# Side-chain swaps in a minibinder against a MIP18 family-like domain

The target was a MIP18 family-like domain-containing protein, with this sequence: MSEDLKKKVIEALETVTDPEIGIDVYNLGLIYDIRVVDEKTVKIAMSLTTMFCPLAATLPLMIIDVLKEKLGVDADVDIVYDPPWTPLRMTEKGRQMFKERFGYDIVEEYAKSTQEARE

The starting design was a minibinder of 78 residues: SSEEEIEEIEKKFNEEMAKLINAFIKAVQRILRKYDNGEENPDEVRKELIKLVEDFLEEYDKLFKAFLEELLKLLKKN

Co-folded model of the target and the binder:
């Protein structure tokens, strides 16, 4: 059943950490879609926290490597830009992990900045 | 308005950068597949990967500079 493989893929993705933030790609909300094609192939649509950092281009390669190593699965990863990533995509776990690491609530700070930018 | 124009410039940059990154991922996978298939030795793979990374960083720099230039032109007109 494809639901079991998808669960294993998510668990593997939780081991892949964004090098600047130190939180995994799944709890950061960077994974937009996971599609199981067959027992050995998945398609992943993801974004990056910013397109301004070239080191972020290593994340999709790390994902491909981890899925092959841990699960024997070939991953077809596409970087998407629409919708752009925002902190609102973080899971509750990711939001809490961010608060523990950096001492503030990034979701609240994002909400403040978007409210101020409206005028 | 200036906000709409800035968003358009950012959207264009993000679109172009996503295309660059997707092409980079594909190119890395192609080189590694050659190694896995025994078509190239480790020294040849290393040289190809180094050049690929150098080309990627150069193209990234060009896109980022073009993005900054568009923003600066907009700010000068306002």
């Amino acid at each position: 059943m494809s639901e079991d493989l998808k669960k294993k893929v998510i668990e593997a993705l939780e081991t892949v950490t964004d090098p600047e933030i130190g939180i995994d790609v799944y709890n950061l909300g960077l994974i937009y879609d996971i599609r199981v094609v067959d027992e050995k192939t998945v398609k992943i649509a993801m974004s990056l926290t910013t397109m301004f950092c070239p080191l972020a281009a290593t994340l999709p390669l790390m994902i491909i490597d981890v899925l092959k190593e841990k699960l024997g699965v070939d991953a077809d990863v596409d970087i998407v830009y629409d919708p752009p990533w925002t902190p609102l995509r973080m899971t509750e776990k990711g939001r809490q992990m961010f608060k523990e690491r950096f001492g503030y609530d990034i979701v609240e700070e994002y909400a403040k900045s978007t409210q101020e930018a409206r005028e | 308005s200036s906000e709409e124009e800035i968003e358009e410039i950012e959207k264009k940059f993000n679109e172009e950068m996503a295309k660059l990154i997707n092409a980079f991922i594909k190119a890395v996978q192609r080189i590694l597949r050659k190694y896995d298939n025994g078509e190239e030795n480790p020294d040849e793979v290393r040289k190809e990967l180094i050049k690929l990374v150098e080309d990627f960083l150069e193209e990234y720099d060009k896109l980022f500079k073009a993005f900054l230039e568009e923003l600066l032109k907009l700010l000068k007109k306002n």

Let us begin with the site, which was largely hydrophobic. A target loop presented Met51, Phe52 and Cys53, followed by a helical stretch bearing Pro54, Ala57, Pro60, Leu61 and Ile64. Alongside ran a strand, Ala75 through Ile79, with Tyr81 just beyond it. The binder laid its first helix across all of these, while its second helix met the loop and the start of the helical stretch.

Every structure and binding effect described here was computed, and none was measured. Each mutant was compared with the template, meaning the best design up to that point, and its swaps were carried forward only if it ranked higher.

1. Phe24→Ile was predicted to be harmless. The ring, on the binder's first helix, had rested against target Leu61, whereas the smaller isoleucine found no lasting partner. Binder Phe56 also left target Ala57, while binder Asn22 picked up target Asp78. Apparently the ring at position 24 was dispensable.

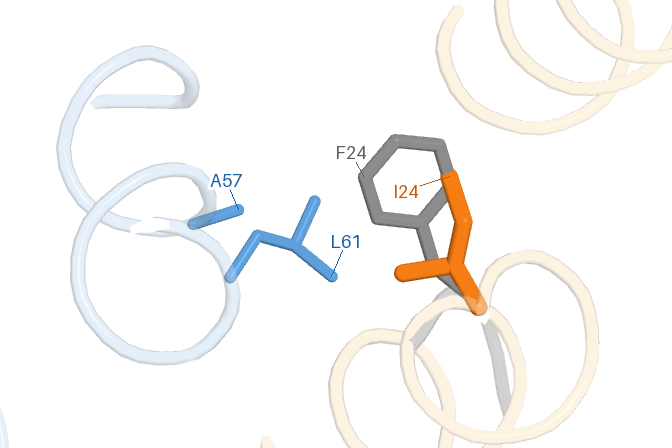
Phe24→Ile is shown near target Ala57 and Leu61, with the old side chain in gray, the new one in orange and target residues in blue. Throughout, dashed lines are the polar contacts of just the one model drawn; the text goes by what most predictions agree on, which may be fewer bonds.

2. With Asn22→Asp/Phe56→Tyr, the design ranked about the same. Aspartate kept the hydrogen bond to the backbone of target Ile79 but brought a negative charge close to target Asp78. Tyrosine traded contact with target Ala57 for contact and a backbone hydrogen bond with Pro54. Binder Ile25 and Lys26 also engaged the target strand, so the gains may have offset the repulsion.

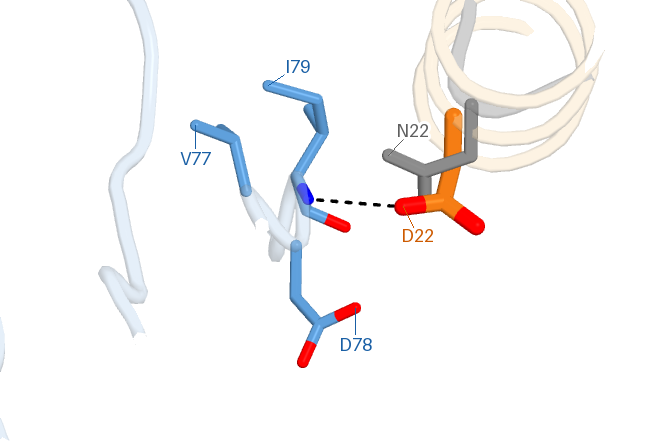
Asn22→Asp is shown beside target Val77, Asp78 and Ile79.

3. Ala18→Phe/Phe24→Met/Tyr60→His ranked lower. Phe18 spread along target Ile79, Val80 and Tyr81, and Met24 touched target Ala57 instead of Leu61. On the second helix, Tyr60 had hydrogen-bonded to the backbone of target Phe52 and Cys53, but the shorter histidine retained only the contact with Pro54. That was a plausible cause, although binder Asn14 and Ile21 lost contacts too.

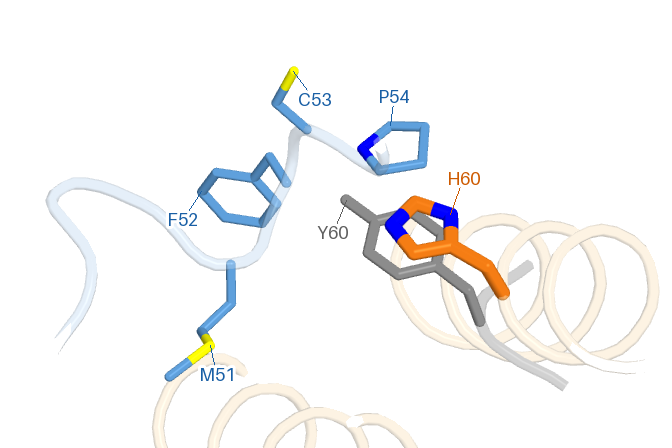
Tyr60→His is shown with target Met51, Phe52, Cys53 and Pro54.

4. Ile25→Arg/Gln29→Asn/Tyr60→Phe was predicted to be harmful. The binder could not be placed reliably, so only the old contacts offered clues. Ile25 had lain against target Pro60 and Gln29 against target Ile64, a nonpolar patch that probably suited a charged arginine poorly. Phenylalanine also lacked the hydroxyl with which Tyr60 had bonded to the target loop.

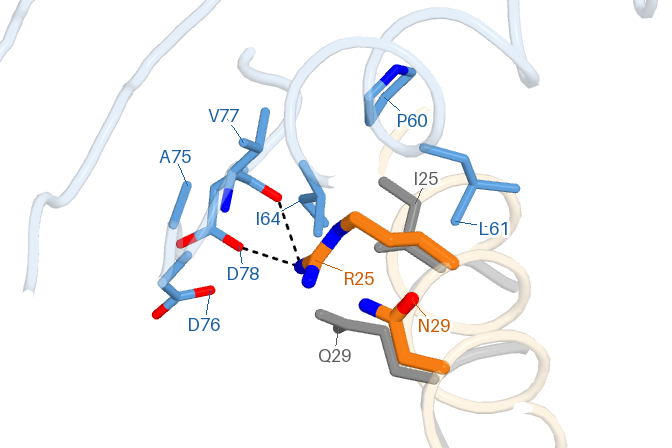
Ile25→Arg/Gln29→Asn is shown with target Pro60, Leu61, Ile64 and Ala75 through Asp78.

5. The mutant Phe13→Ile/Ile25→Ala/Gln29→Glu ranked lower, and its position on the target was uncertain. The swaps removed a ring from beside target Met51 and Phe52, shortened the side chain over Pro60, and put an acid where glutamine had met Ile64. Lost hydrophobic coverage was a reasonable explanation, but no single swap could be blamed.

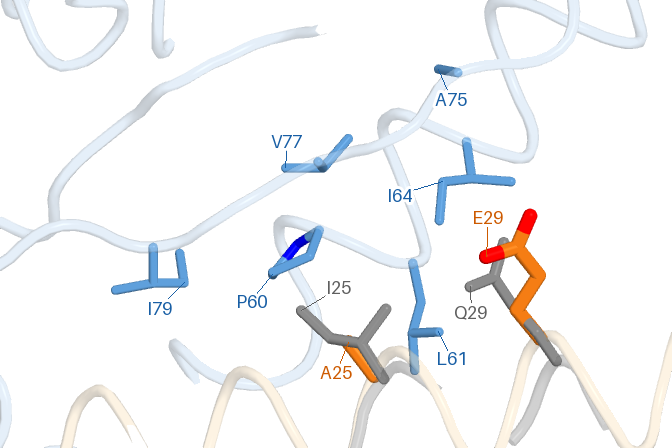
Ile25→Ala/Gln29→Glu is shown among target Pro60, Leu61, Ile64, Ala75, Val77 and Ile79.

6. Lys11→Phe/Phe64→Leu left the ranking essentially unchanged. Neither residue at binder position 11 held a consistent contact, and leucine at position 64 still leaned on target Phe52. Binder Ile21 slipped off target Ile79 at no evident cost. An aliphatic side chain thus seemed adequate at position 64.

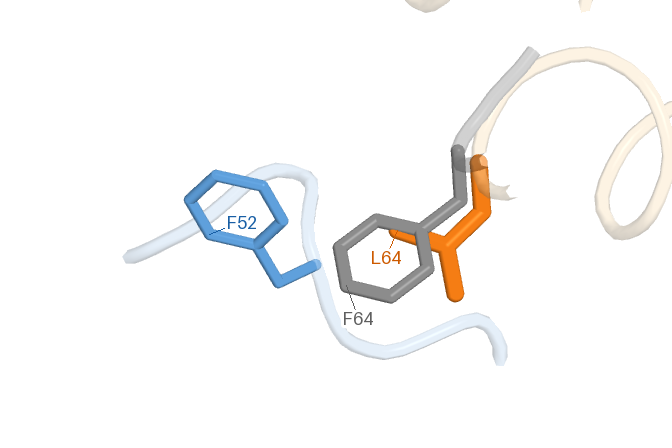
Phe64→Leu is shown next to target Phe52.

7. Glu3→Lys/Phe56→Met was predicted to be harmless. Binder position 3 only grazed target Ala117, whichever charge it carried. Methionine merely brushed target Pro54 and Ala57, where the ring had sat against Ala57, suggesting that this contact contributed little.

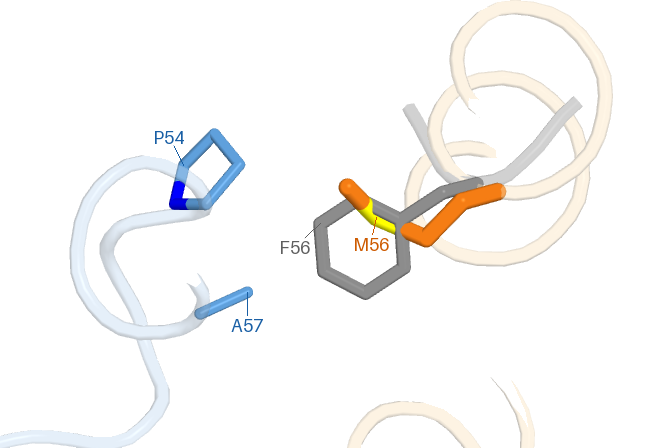
Phe56→Met is shown near target Pro54 and Ala57.

8. Under Asn22→Gln/Phe24→Met, the modelled interface neither improved nor deteriorated. The longer amide preserved the hydrogen bond to the backbone of target Ile79 and reached that of Val77 as well. Methionine covered target Ala57 and Leu61, and binder Ala18 and Ile25 both met target Ile79. Notice that the added contacts did not translate into a higher rank.

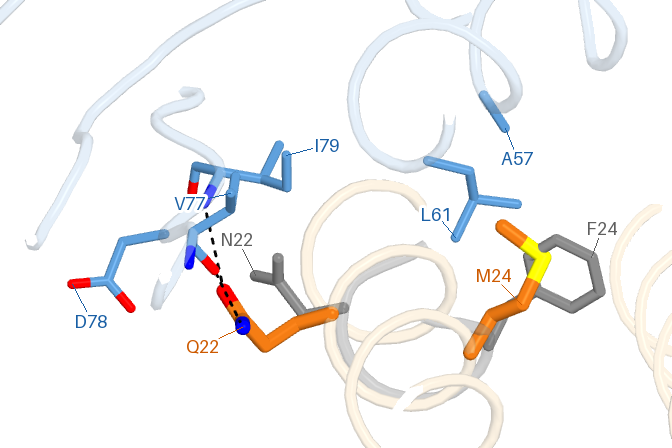
Asn22→Gln/Phe24→Met is shown with target Ala57, Leu61, Val77, Asp78 and Ile79.

9. Glu3→Ala/Glu15→Arg/Phe56→Ile ranked about level with the template. Arginine lay against target Tyr81, as glutamate had, while neither Ala3 nor Ile56 kept a regular partner. This strengthened the inference that the design could spare the contact between binder Phe56 and target Ala57.

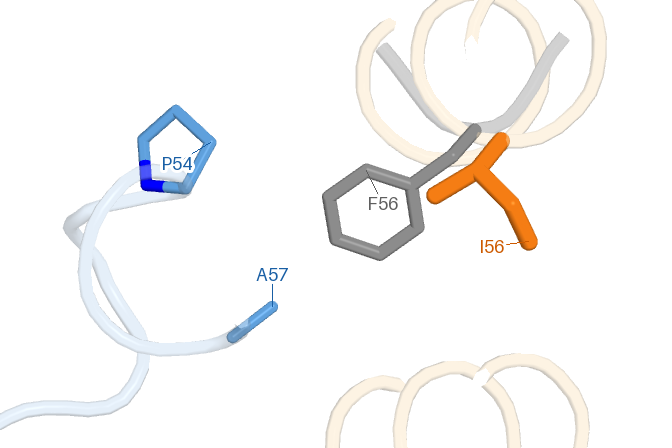
Phe56→Ile is shown beside target Pro54 and Ala57.

10. The single swap Glu3→Phe was predicted to be harmless. Glutamate had only skimmed target Ala117, and the ring settled on nothing. This end of the first helix was probably too peripheral for extra hydrophobic surface to matter.

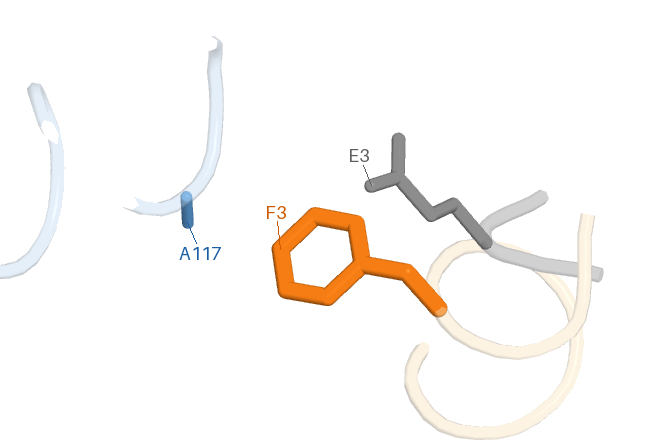
Glu3→Phe is shown with target Ala117.

11. With Asn14→Ser/Ile21→Ser/Phe24→Val, the modelled interface deteriorated, and no dependable arrangement of the complex emerged. In the template, Asn14 had touched target Met51, Ile21 had bridged target Ala57 and Ile79, and Phe24 had covered target Leu61. Since position 24 had tolerated isoleucine, the small polar serine at position 21 was a likelier culprit, though it was never tested alone.

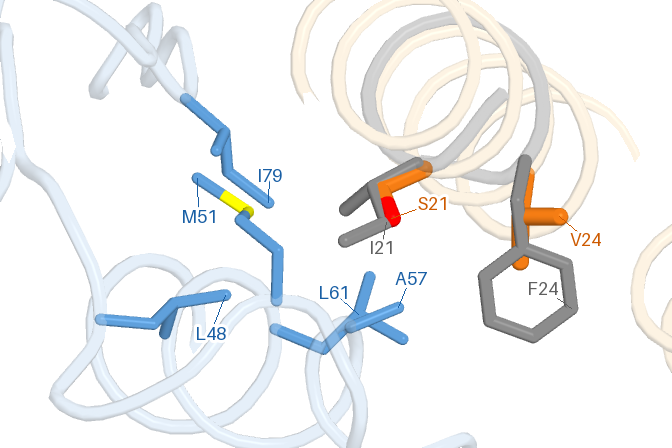
Ile21→Ser/Phe24→Val is shown among target Leu48, Met51, Ala57, Leu61 and Ile79.

12. Glu15→Phe/Asn22→Tyr/Tyr60→Leu ranked far lower, and its contacts could not be read with confidence. Besides changing the neighbour of target Tyr81, it removed both the amide that had bonded to the target strand and the hydroxyl that had bonded to the loop. Losing those backbone anchors together may explain the size of the drop.

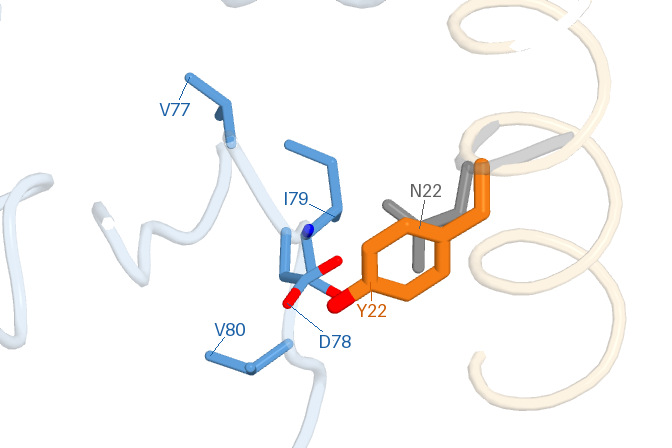
Asn22→Tyr is shown near target Val77 through Val80, with the mutant overlaid on the template's pose.

13. Glu15→Lys was predicted to be helpful, and this mutant became the template. Both side chains lay against target Tyr81, so the contacts did not explain the gain. A positive charge may have suited this acidic target, but arginine here had brought no gain in mutant 9, albeit alongside other swaps. The evidence therefore supported lysine specifically.

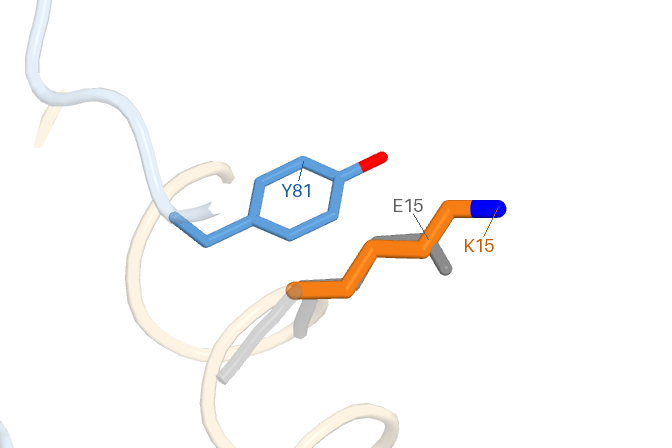
Glu15→Lys is shown next to target Tyr81.

14. With Glu10→Tyr/Met17→Val/Pro42→Glu, the modelled interface improved, and all three swaps joined Lys15 in the template. Tyr10 reached target Phe52, where glutamate had made no stable contact. Val17 maintained the contact with target Met51, and position 42 stayed out of the interface. Binder Tyr60 gained a hydrogen bond to the Met51 backbone, while binder Lys26 lost a salt bridge to target Asp76. Fuller coverage of the hydrophobic loop was a plausible reason, though the credit belonged to the set.

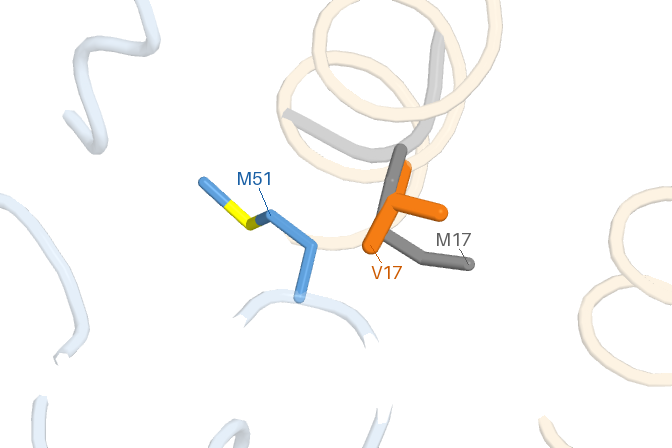
Met17→Val is shown beside target Met51.

15. Asn22→Met/Phe56→Val was predicted to be very harmful, and the template stayed as it was. Methionine still touched target Asp78 and Ile79 but lost the hydrogen bond to the Ile79 backbone. Valine fell short of target Ala57, and a new salt bridge from binder Lys11 to target Asp82 did not compensate. Because position 56 had given up its contact harmlessly before, the missing hydrogen bond was the stronger suspect.

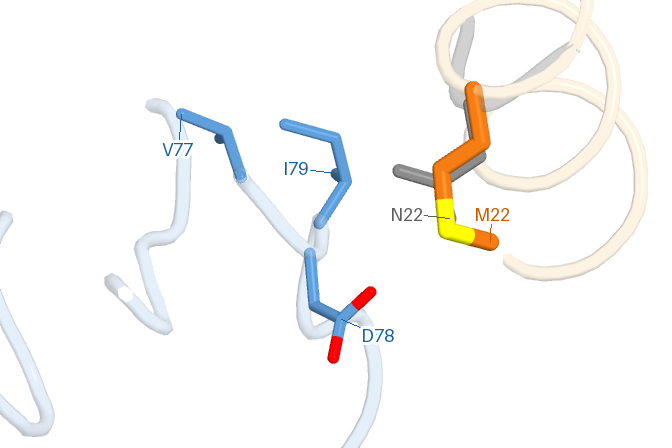
Asn22→Met is shown with target Val77, Asp78 and Ile79.

16. Phe13→Tyr/Gln29→Lys ranked higher, and both swaps were kept. Tyrosine preserved the ring's contacts with target Met51 and Phe52 and added a hydrogen bond to the Met51 backbone. Gln29 had by now only grazed target Ile64 and Ala75, whereas lysine lay along Ile64 and bonded to the Ala75 backbone. Binder Asn22 gained a hydrogen bond to target Asp78, while binder Tyr60 touched target Cys53 and lost its bond to Phe52. Each new side chain paired a nonpolar body with a hydrogen-bond donor at its tip, and either or both may have supplied the gain.

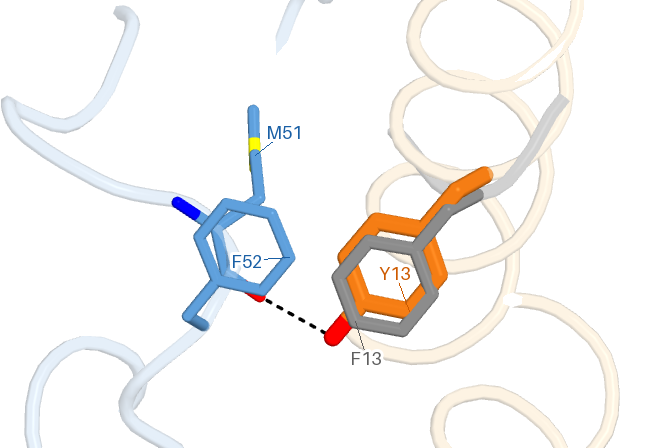
Phe13→Tyr is shown beside target Met51 and Phe52.

That last mutant was the best design overall and ranked far higher than the start, with a confidently predicted interface. It carried Glu10→Tyr/Phe13→Tyr/Glu15→Lys/Met17→Val/Gln29→Lys/Pro42→Glu.

Its sequence was: SSEEEIEEIYKKYNKEVAKLINAFIKAVKRILRKYDNGEENEDEVRKELIKLVEDFLEEYDKLFKAFLEELLKLLKKN

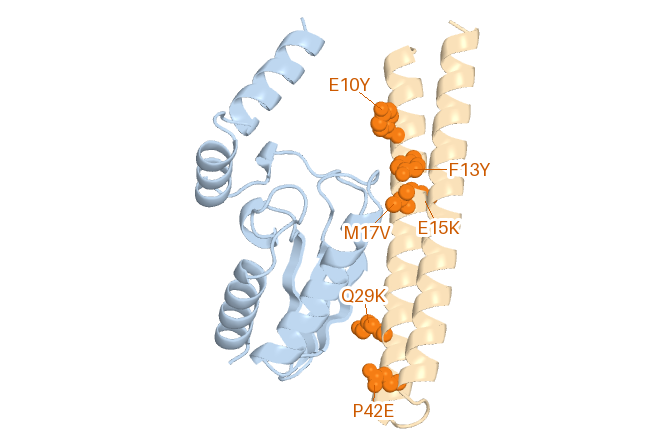
The whole final complex is shown with the target in pale blue, the binder in pale orange and side chains that differ from the start as orange spheres.

So what did this target want from a binder? The predictions favored hydrophobic coverage combined with hydrogen bonds to exposed target backbone. At the target's Met51 and Phe52 loop, that meant binder tyrosines at positions 10, 13 and 60, supported by nonpolar residues at 17, 64 and 67. Over the target helix, it meant hydrophobic side chains at binder positions 21, 24, 25 and 28. Along the strand and Tyr81, it meant lysines at binder positions 29 and 15, and a residue at 22 that bonded to the Ile79 backbone, as asparagine, aspartate and glutamine did.

Binder positions 3, 11, 24, 56 and 64 accepted some swaps without predicted benefit. The changes to avoid, with the caution that each was seen only in combination, were replacing Tyr60, putting methionine or tyrosine at position 22, and making Ile21 or Ile25 small or polar.